Scientist: The target is the glycerol uptake operon antiterminator regulatory protein from Bacillota: MATDFFPNHVTIPSVRDLRHFQIALQSDAPVILLSDVHIGNLKSLTQKCHEAKKKVIVHVDLIGGLNKDQMGIKLLKDLFQVDGLISPSAKIVNRAKNVGLIGIHRFFLLDSRSLENGLKGLEMSDLDAIEILPGPFAKQFVNQFRAVKNVPILAGGFIDSAEVVHELFAAGINGVTTSKRELWNIRDNKIR

The starting binder is a 126-residue nanobody, numbered sequentially rather than by an antibody scheme: QVQLVETGGGLVQPGGSLRLSCTASGFSVGSSSMNWVRQAPGKGLEWLSGILLIDNGIYYADSVKGRFTISRDNAKNTLYLQMNSLQPDDTAVYFCAKMEVVYDDDEDFQTMRVYWGQGTQVTVSS

Backbone model:
């Protein structure tokens, strides 16, 4: 289940620069998020994550050389062996769910229209978790989203300090995605 | 056509103050999510402050909370950043940014679009 995939109060390494990949593998996090990948390297990176006992999530819209149709998403499962994906597209998240991938729906919340559309979309979606961006604003909306669907809630984008991470956890955010290596080992109230 | 022009940067001594202005055209600052972002030499972008339309809330990064104040004047269509107690690590190019959600109806796809000004240089040095 998605709850097992995202243990309570975890920081998820978002690897946007592969020079930091080994540091992400050495973190305490059970999940790694890959953003700077392409079909030429994704299988090898996934295998290294799995050897390190890490689950792999990809930002599907950032994978070089992959079509995001039903077959492309099936290849993520069967050939590349990723564990799940994040997308701002409900259609892509549904495709992921149809092939047995963990599907995470990303929401950008900047105005009343985006909030209303996000809540309506969440009500109609089959998904395992959501991610709210930008991170500094995420805690304002946790209760509204959880009232629509009781799934893990992640926050991402512009999360710059451990204090912000702990505030998000206290507000009911289950996990934080960040490319800041200094934040990659925060769980509950522990900082390394 | 969306345009953002930052002004008010310059050289200031540690402990000093500056007020940055961002004059917008092609849209209303009062009906947009408006933000200040900076980039120190050789560093990535750092979000500083924003006004979020959903709740009209004002938000600050920890690094500037208590020292910087964001405000706007809708009649002049201008966003401001008052910067007090400036320190050498506040040296950066400061950008005004309009952030919006864009949907692609044909693909049920959304992105965050950011419109940037050209930036204004702030240098804090004795």
């Amino acid at each position: 289940m998605a709850t097992d995939f995202f243990p309570n109060h975890v920081t998820i390494p978002s690897v946007r620069d592969l020079r930091h990949f080994q540091i992400a593998l050495q973190s305490d996090a059970p999940v790694i998020l890959l953003s700077d990948v392409h079909i030429g390297n994704l299988k090898s990176l996934t295998q290294k994550c799995h050897e390190a006992k890490k689950k792999v999530i990809v930002h599907v819209d950032l994978i070089g050389g992959l079509n995001k149709d039903q077959m492309g998403i099936k290849l993520l499962k069967d050939l590349f062996q990723v564990d799940g994906l994040i997308s701002p597209s409900a259609k892509i998240v549904n495709r992921a769910k149809n092939v047995g991938l963990i599907g995470i729906h990303r929401f950008f919340l900047l105005d009343s229209r985006s909030l209303e559309n996000g809540l309506k979309g969440l009500e109609m979606s089959d998904l395992d978790a959501i991610e709210i961006l930008p991170g500094p604003f995420a805690k304002q909306f946790v209760n509204q989203f959880r009232a629509v669907k009781n799934v893990p809630i992640l926050a991402g984008g512009f999360i710059d300090s451990a204090e912000v991470v702990h505030e998000l956890f206290a507000a009911g955010i289950n996990g934080v995605t960040t490319s800041k290596r200094e934040l990659w080992n925060i769980r509950d109230n522990k900082i390394r | 056509q969306v345009q953002l022009v930052e002004t008010g940067g310059g050289l200031v001594q540690p402990g000093g103050s500056l007020r940055l202005s961002c004059t917008a055209s092609g849209f209303s600052v009062g009906s947009s999510s408006m933000n200040w972002v900076r980039q120190a030499p050789g560093k990535g972008l750092e979000w500083l402050s924003g006004i979020l339309l959903i709740d009209n809330g004002i938000y600050y990064a920890d690094s500037v909370k208590g020292r910087f104040t964001i405000s706007r004047d809708n009649a002049k269509n201008t966003l401001y950043l008052q910067m007090n107690s400036l320190q050498p690590d506040d040296t950066a190019v400061y950008f005004c940014a309009k952030m919006e959600v864009v949907y692609d109806d044909d693909e049920d796809f959304q992105t965050m679009r950011v419109y940037w000004g050209q930036g204004t240089q702030v240098t804090v040095s004795s």

Where do they meet?

Colleague: All the structures and binding effects here are computed predictions, not experimental findings. The site combines hydrophobic target residues, including F108, L110, F137 and F158, with polar D111 and S114 and exposed loop backbone. All three binding loops, CDR1 to CDR3, reach it, as does framework residue W47.

Scientist: True or false: with I54→R, the nanobody binds less well than its parent sequence.

Colleague: True, predicted binding falls. In CDR2, I54 nestles against the target's L109, L110, D111, L115 and F141. Arginine yields no reliable bound structure, probably because a long, charged side chain suits this mostly greasy patch poorly. I54 stays.

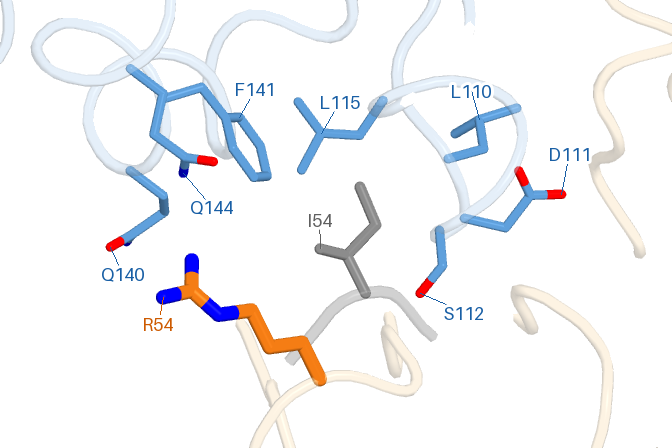
I54→R is overlaid on the parent's pose near target L110, D111, L115 and F141, with the old side chain gray, the new one orange and target residues blue. Here and below, any dashes link polar atoms that lie close in one sampled model; some don't hold up in repeat predictions, and the text doesn't count them.

Scientist: Is L52→N bad news for binding?

Colleague: No, good news: modelled binding rises. This CDR2 leucine lies against the target's L110, F137 and F141. Asparagine keeps the F137 contact and hydrogen-bonds to the target's L109 backbone. That bond seems to outweigh the reduced packing and two losses elsewhere: binder S33's bond to target L110 and binder W47's contact with F137. N52 enters the parent sequence.

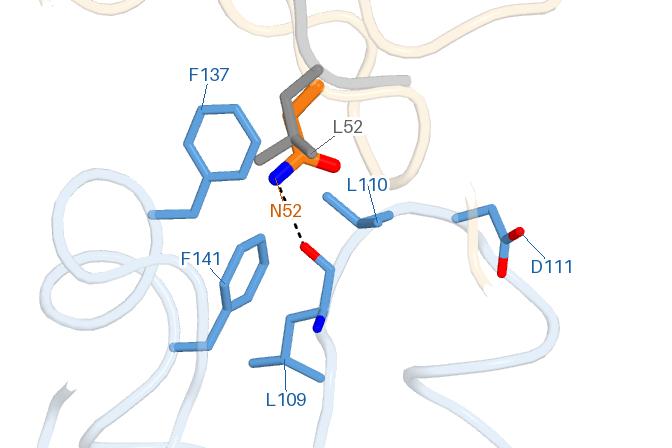
L52→N is shown with target L109, L110, F137 and F141.

Scientist: What happens to affinity with S33→Y?

Colleague: Predicted affinity falls. In CDR1, S33 touches target L110, while tyrosine also reaches P134 and F137. Other contacts appear, but binder M99 loses target L110 and binder W47 loses its backbone hydrogen bond to target D160. The ring may crowd its neighbours, and the edit is dropped.

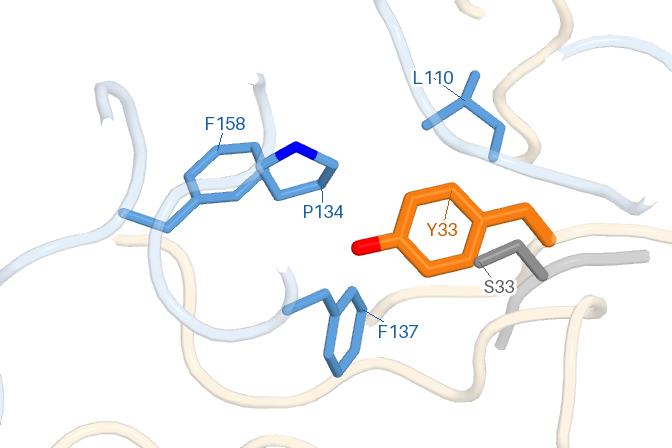
S33→Y is shown with target L110, P134, F137 and F158.

Scientist: Is I54→Q likely to hurt the interaction?

Colleague: Yes, it is predicted to hurt badly. Isoleucine's snug contacts give way to a complex that cannot be modelled with confidence. Glutamine is uncharged, so the problem it shares with arginine is probably the loss of a branched hydrophobic side chain. The parent sequence keeps I54.

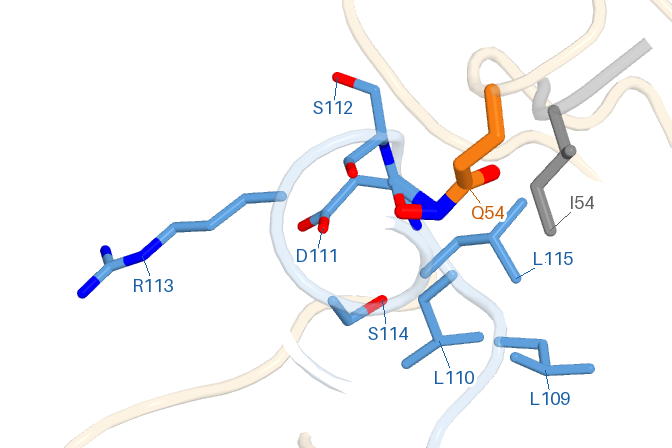
I54→Q is shown with target L109, L110, D111 and L115.

Scientist: Classify N52→Y/T111→L: enhancing, neutral or detrimental?

Colleague: Strongly detrimental in the prediction. Binder N52 bonds to the target's L109 backbone, while T111 in CDR3 only grazes target F108. The variant has no dependable pose. Tyrosine may be too large to replace that bond, but neither edit can be blamed separately, and both are dropped.

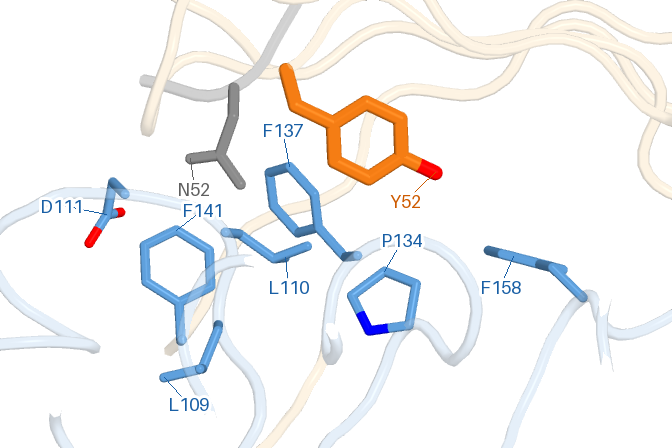
N52→Y is shown with target L109, L110, F137 and F141.

Scientist: True or false: with L53→Y, the binder falls short of the parent sequence.

Colleague: True, it is expected to bind less well. L53 in CDR2 touches target D111 and shares a backbone-to-backbone hydrogen bond with L110. Tyrosine keeps only the D111 contact, perhaps because its bulk shifts the loop. Binder S33 regains its L110 bond, but binder D108 loses one to target A90. L53 remains.

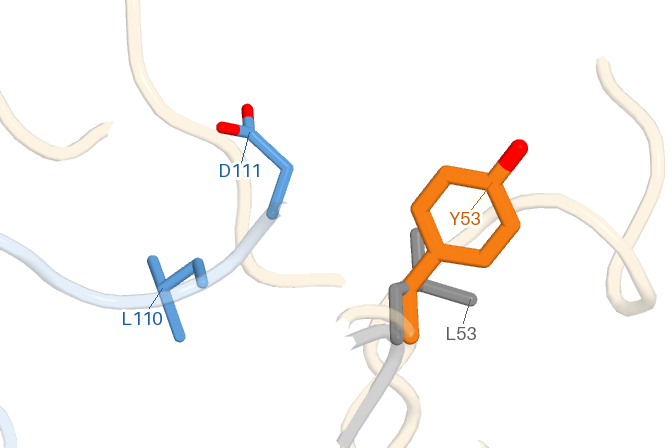
L53→Y is shown with target L110 and D111.

Scientist: Does F109→S spell trouble for binding?

Colleague: No, predicted binding improves. The CDR3 phenylalanine rests on target D61 and P88, whereas serine sits against S89. Binder Y103 gains a hydrogen bond to target D111, and the backbones of binder D106 and E107 bond to target K91 and S89, though binder D108 loses its A90 bond. The smaller residue may let the loop settle closer. S109 is carried forward.

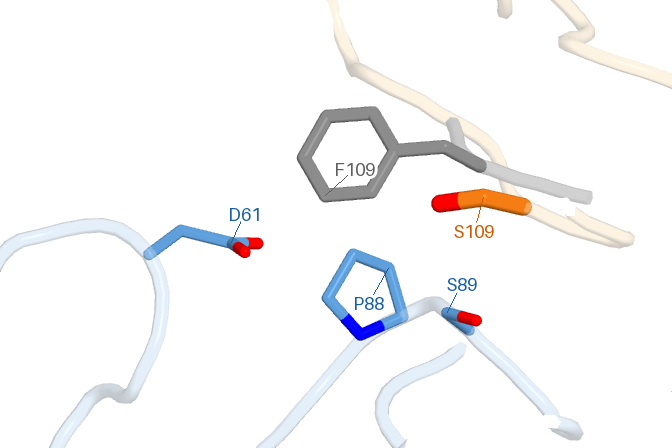
F109→S is shown with target D61, P88 and S89.

Scientist: What does introducing D106→S do to affinity?

Colleague: Computed affinity rises. This CDR3 position bonds to target K91 through its backbone with either side chain, so local contacts don't explain the gain. Farther away, binder S33 recovers its bond to the target's L110 backbone, which may contribute. S106 joins the parent sequence.

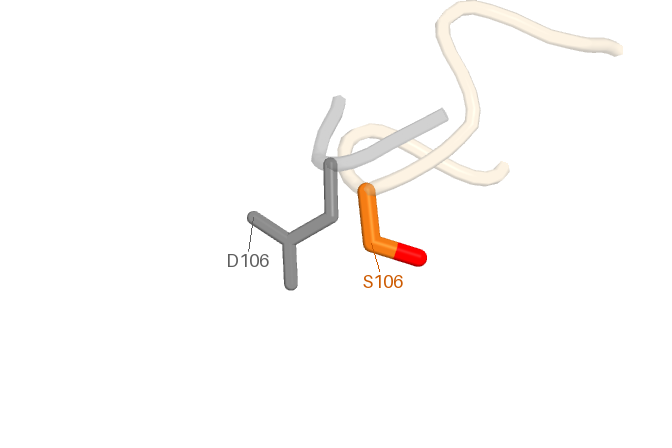
D106→S is shown with no target residue near enough to draw.

Scientist: Would Y59→F be likely to harm the interaction?

Colleague: Yes, the predicted harm is large. Both rings at this CDR2 position lie against target F137 and Q140. Yet without the hydroxyl, binder S33 and N52 lose their bonds to the target backbone at L110 and L109. Tyrosine may help position those neighbours, although its direct contacts don't show how. Y59 stays.

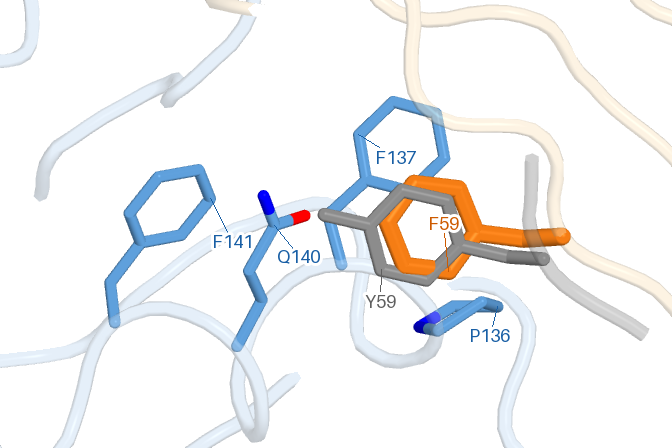
Y59→F is shown with target P136, F137, Q140 and F141.

Scientist: Is L53→I/Y59→L enhancing, neutral or detrimental?

Colleague: Detrimental to modelled affinity. In this parent, L53 only brushes target L110 and D111, as does isoleucine. Leucine at 59 keeps target F137 but trades Q140 for P136. In the framework, W47 loses its bond to target D160 and W116 its contact with F158. This pair alone cannot apportion the effect, and neither edit is kept.

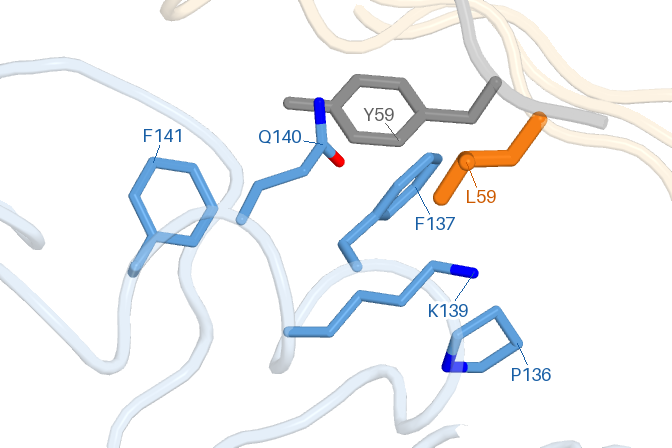
Y59→L is shown with target P136, F137, K139 and Q140.

Scientist: True or false: Q110→E weakens binding.

Colleague: False, it is predicted to bind about as well. In CDR3, both residues lie against target F108 and hydrogen-bond to its backbone and to S114. Shape and hydrogen bonding seem to matter more than charge here. The parent sequence retains Q110.

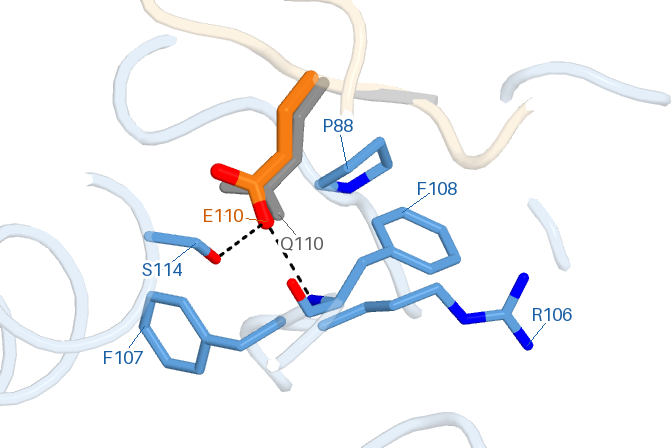
Q110→E is shown with target R106, F108 and S114.

Scientist: Is Y103→W bad news?

Colleague: Yes, predicted binding suffers greatly. Y103 in CDR3 packs along target D111, R113 and S114, hydrogen-bonding to D111 and the S114 backbone. Tryptophan touches S114 and N117 but makes neither bond, and binder S33 loses its L110 bond too. The larger ring apparently cannot reproduce tyrosine's polar fit, so it is dropped.

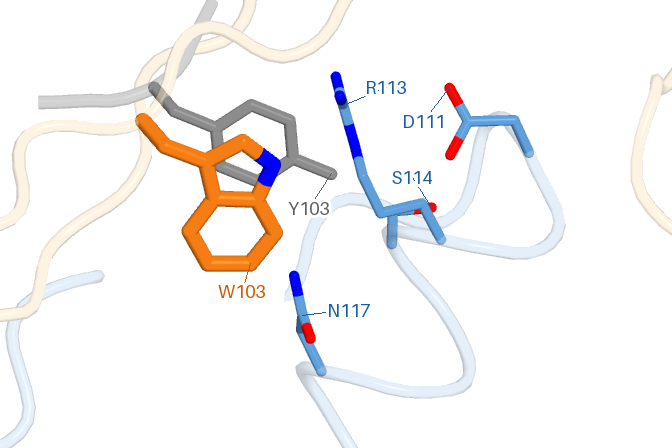
Y103→W is shown with target D111, R113, S114 and N117.

Scientist: What happens to affinity with Y59→L alone?

Colleague: Computed affinity falls steeply. Leucine again exchanges target Q140 for P136. As with phenylalanine, binder S33 and N52 lose their bonds to the target backbone, and here binder I54 also leaves target L110. The milder decline alongside L53→I suggests that isoleucine partly cushions this edit. Y59 remains.

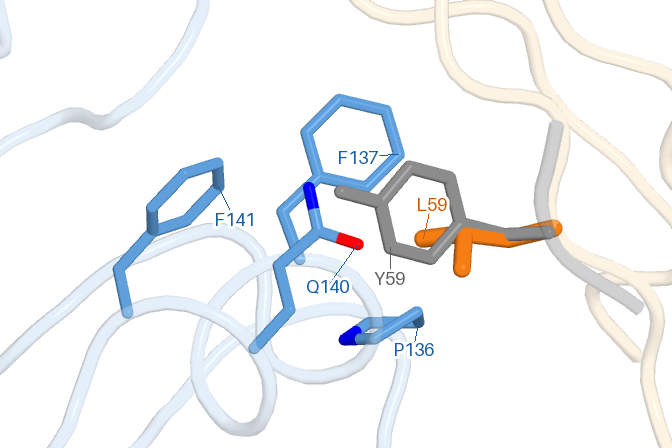
Y59→L is shown with target P136, F137, Q140 and F141.

Scientist: Is Y103→T likely to hurt?

Colleague: Yes, binding is expected to be far weaker. Threonine makes no lasting target contact, presumably being too short to reach tyrosine's partners, D111 and S114. Binder S33 loses its L110 bond, and binder I54 exchanges target L109 and L110 for S112. Y103 stays.

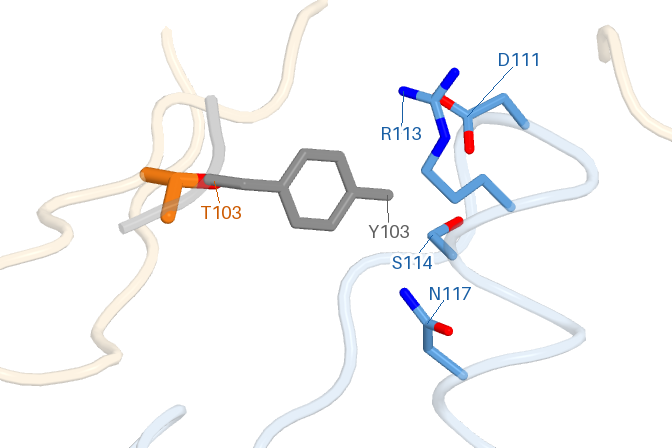
Y103→T is shown with target D111, R113, S114 and N117.

Scientist: How would you classify S33→T/M99→F?

Colleague: Enhancing, by prediction. Threonine preserves serine's bond to the target's L110 backbone and adds packing against L110 and F137. In CDR3, phenylalanine keeps methionine's contacts with target L110 and F158 and adds P134. Binder W47 also regains F137. The pair probably fills this hydrophobic surface better, though neither edit can take sole credit. Both are kept.

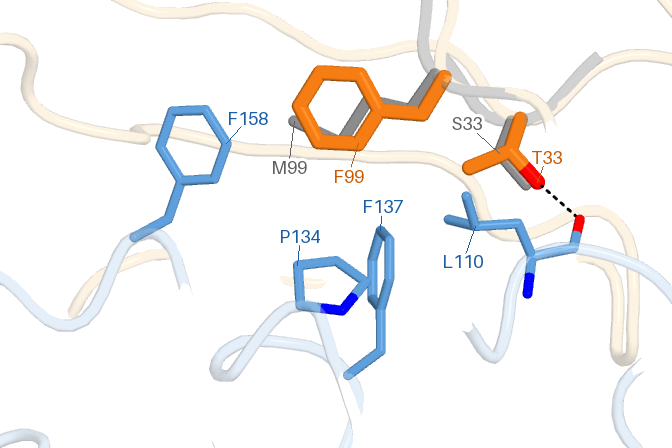
S33→T/M99→F is shown with target L110, P134, F137 and F158.

Scientist: Which variant is best overall?

Colleague: The one carrying S33→T/L52→N/M99→F/D106→S/F109→S, which has a confidently modelled interface and is predicted to bind far better than the start: QVQLVETGGGLVQPGGSLRLSCTASGFSVGSSTMNWVRQAPGKGLEWLSGINLIDNGIYYADSVKGRFTISRDNAKNTLYLQMNSLQPDDTAVYFCAKFEVVYDDSEDSQTMRVYWGQGTQVTVSS

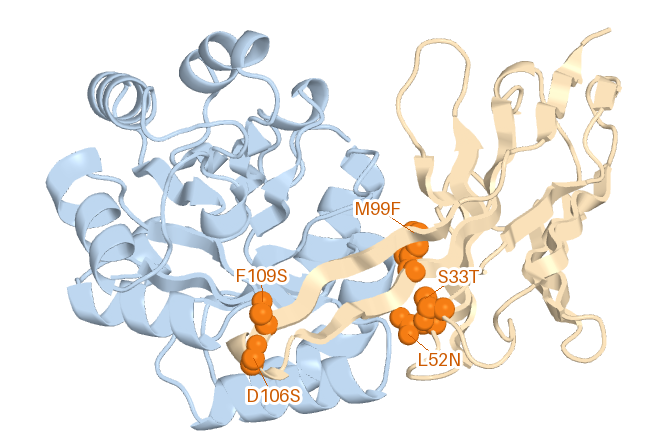
The final complex shows the target in pale blue and the binder in pale orange, with side chains that differ from the start as orange spheres.

Scientist: So what does this target want from a binder?

Colleague: The predictions favor hydrophobic packing combined with hydrogen bonds to the target's loop backbone. Compact polar residues, binder T33 and N52, bond to target L110 and L109. Around them, hydrophobic I54 covers target L115 and F141, while aromatic W47 and F99 meet the surface around target F137 and F158. Tyrosine is preferred at binder 59, against target F137 and Q140, and at 103, where it bonds to target D111 and S114. Small serines suit binder 106 and 109, and binder 110 accepts glutamine or glutamate.

They disfavor polar or charged residues at binder 54, a bulky tyrosine at 33 or 53 and possibly 52, and replacing Y59 or Y103, even with another aromatic ring.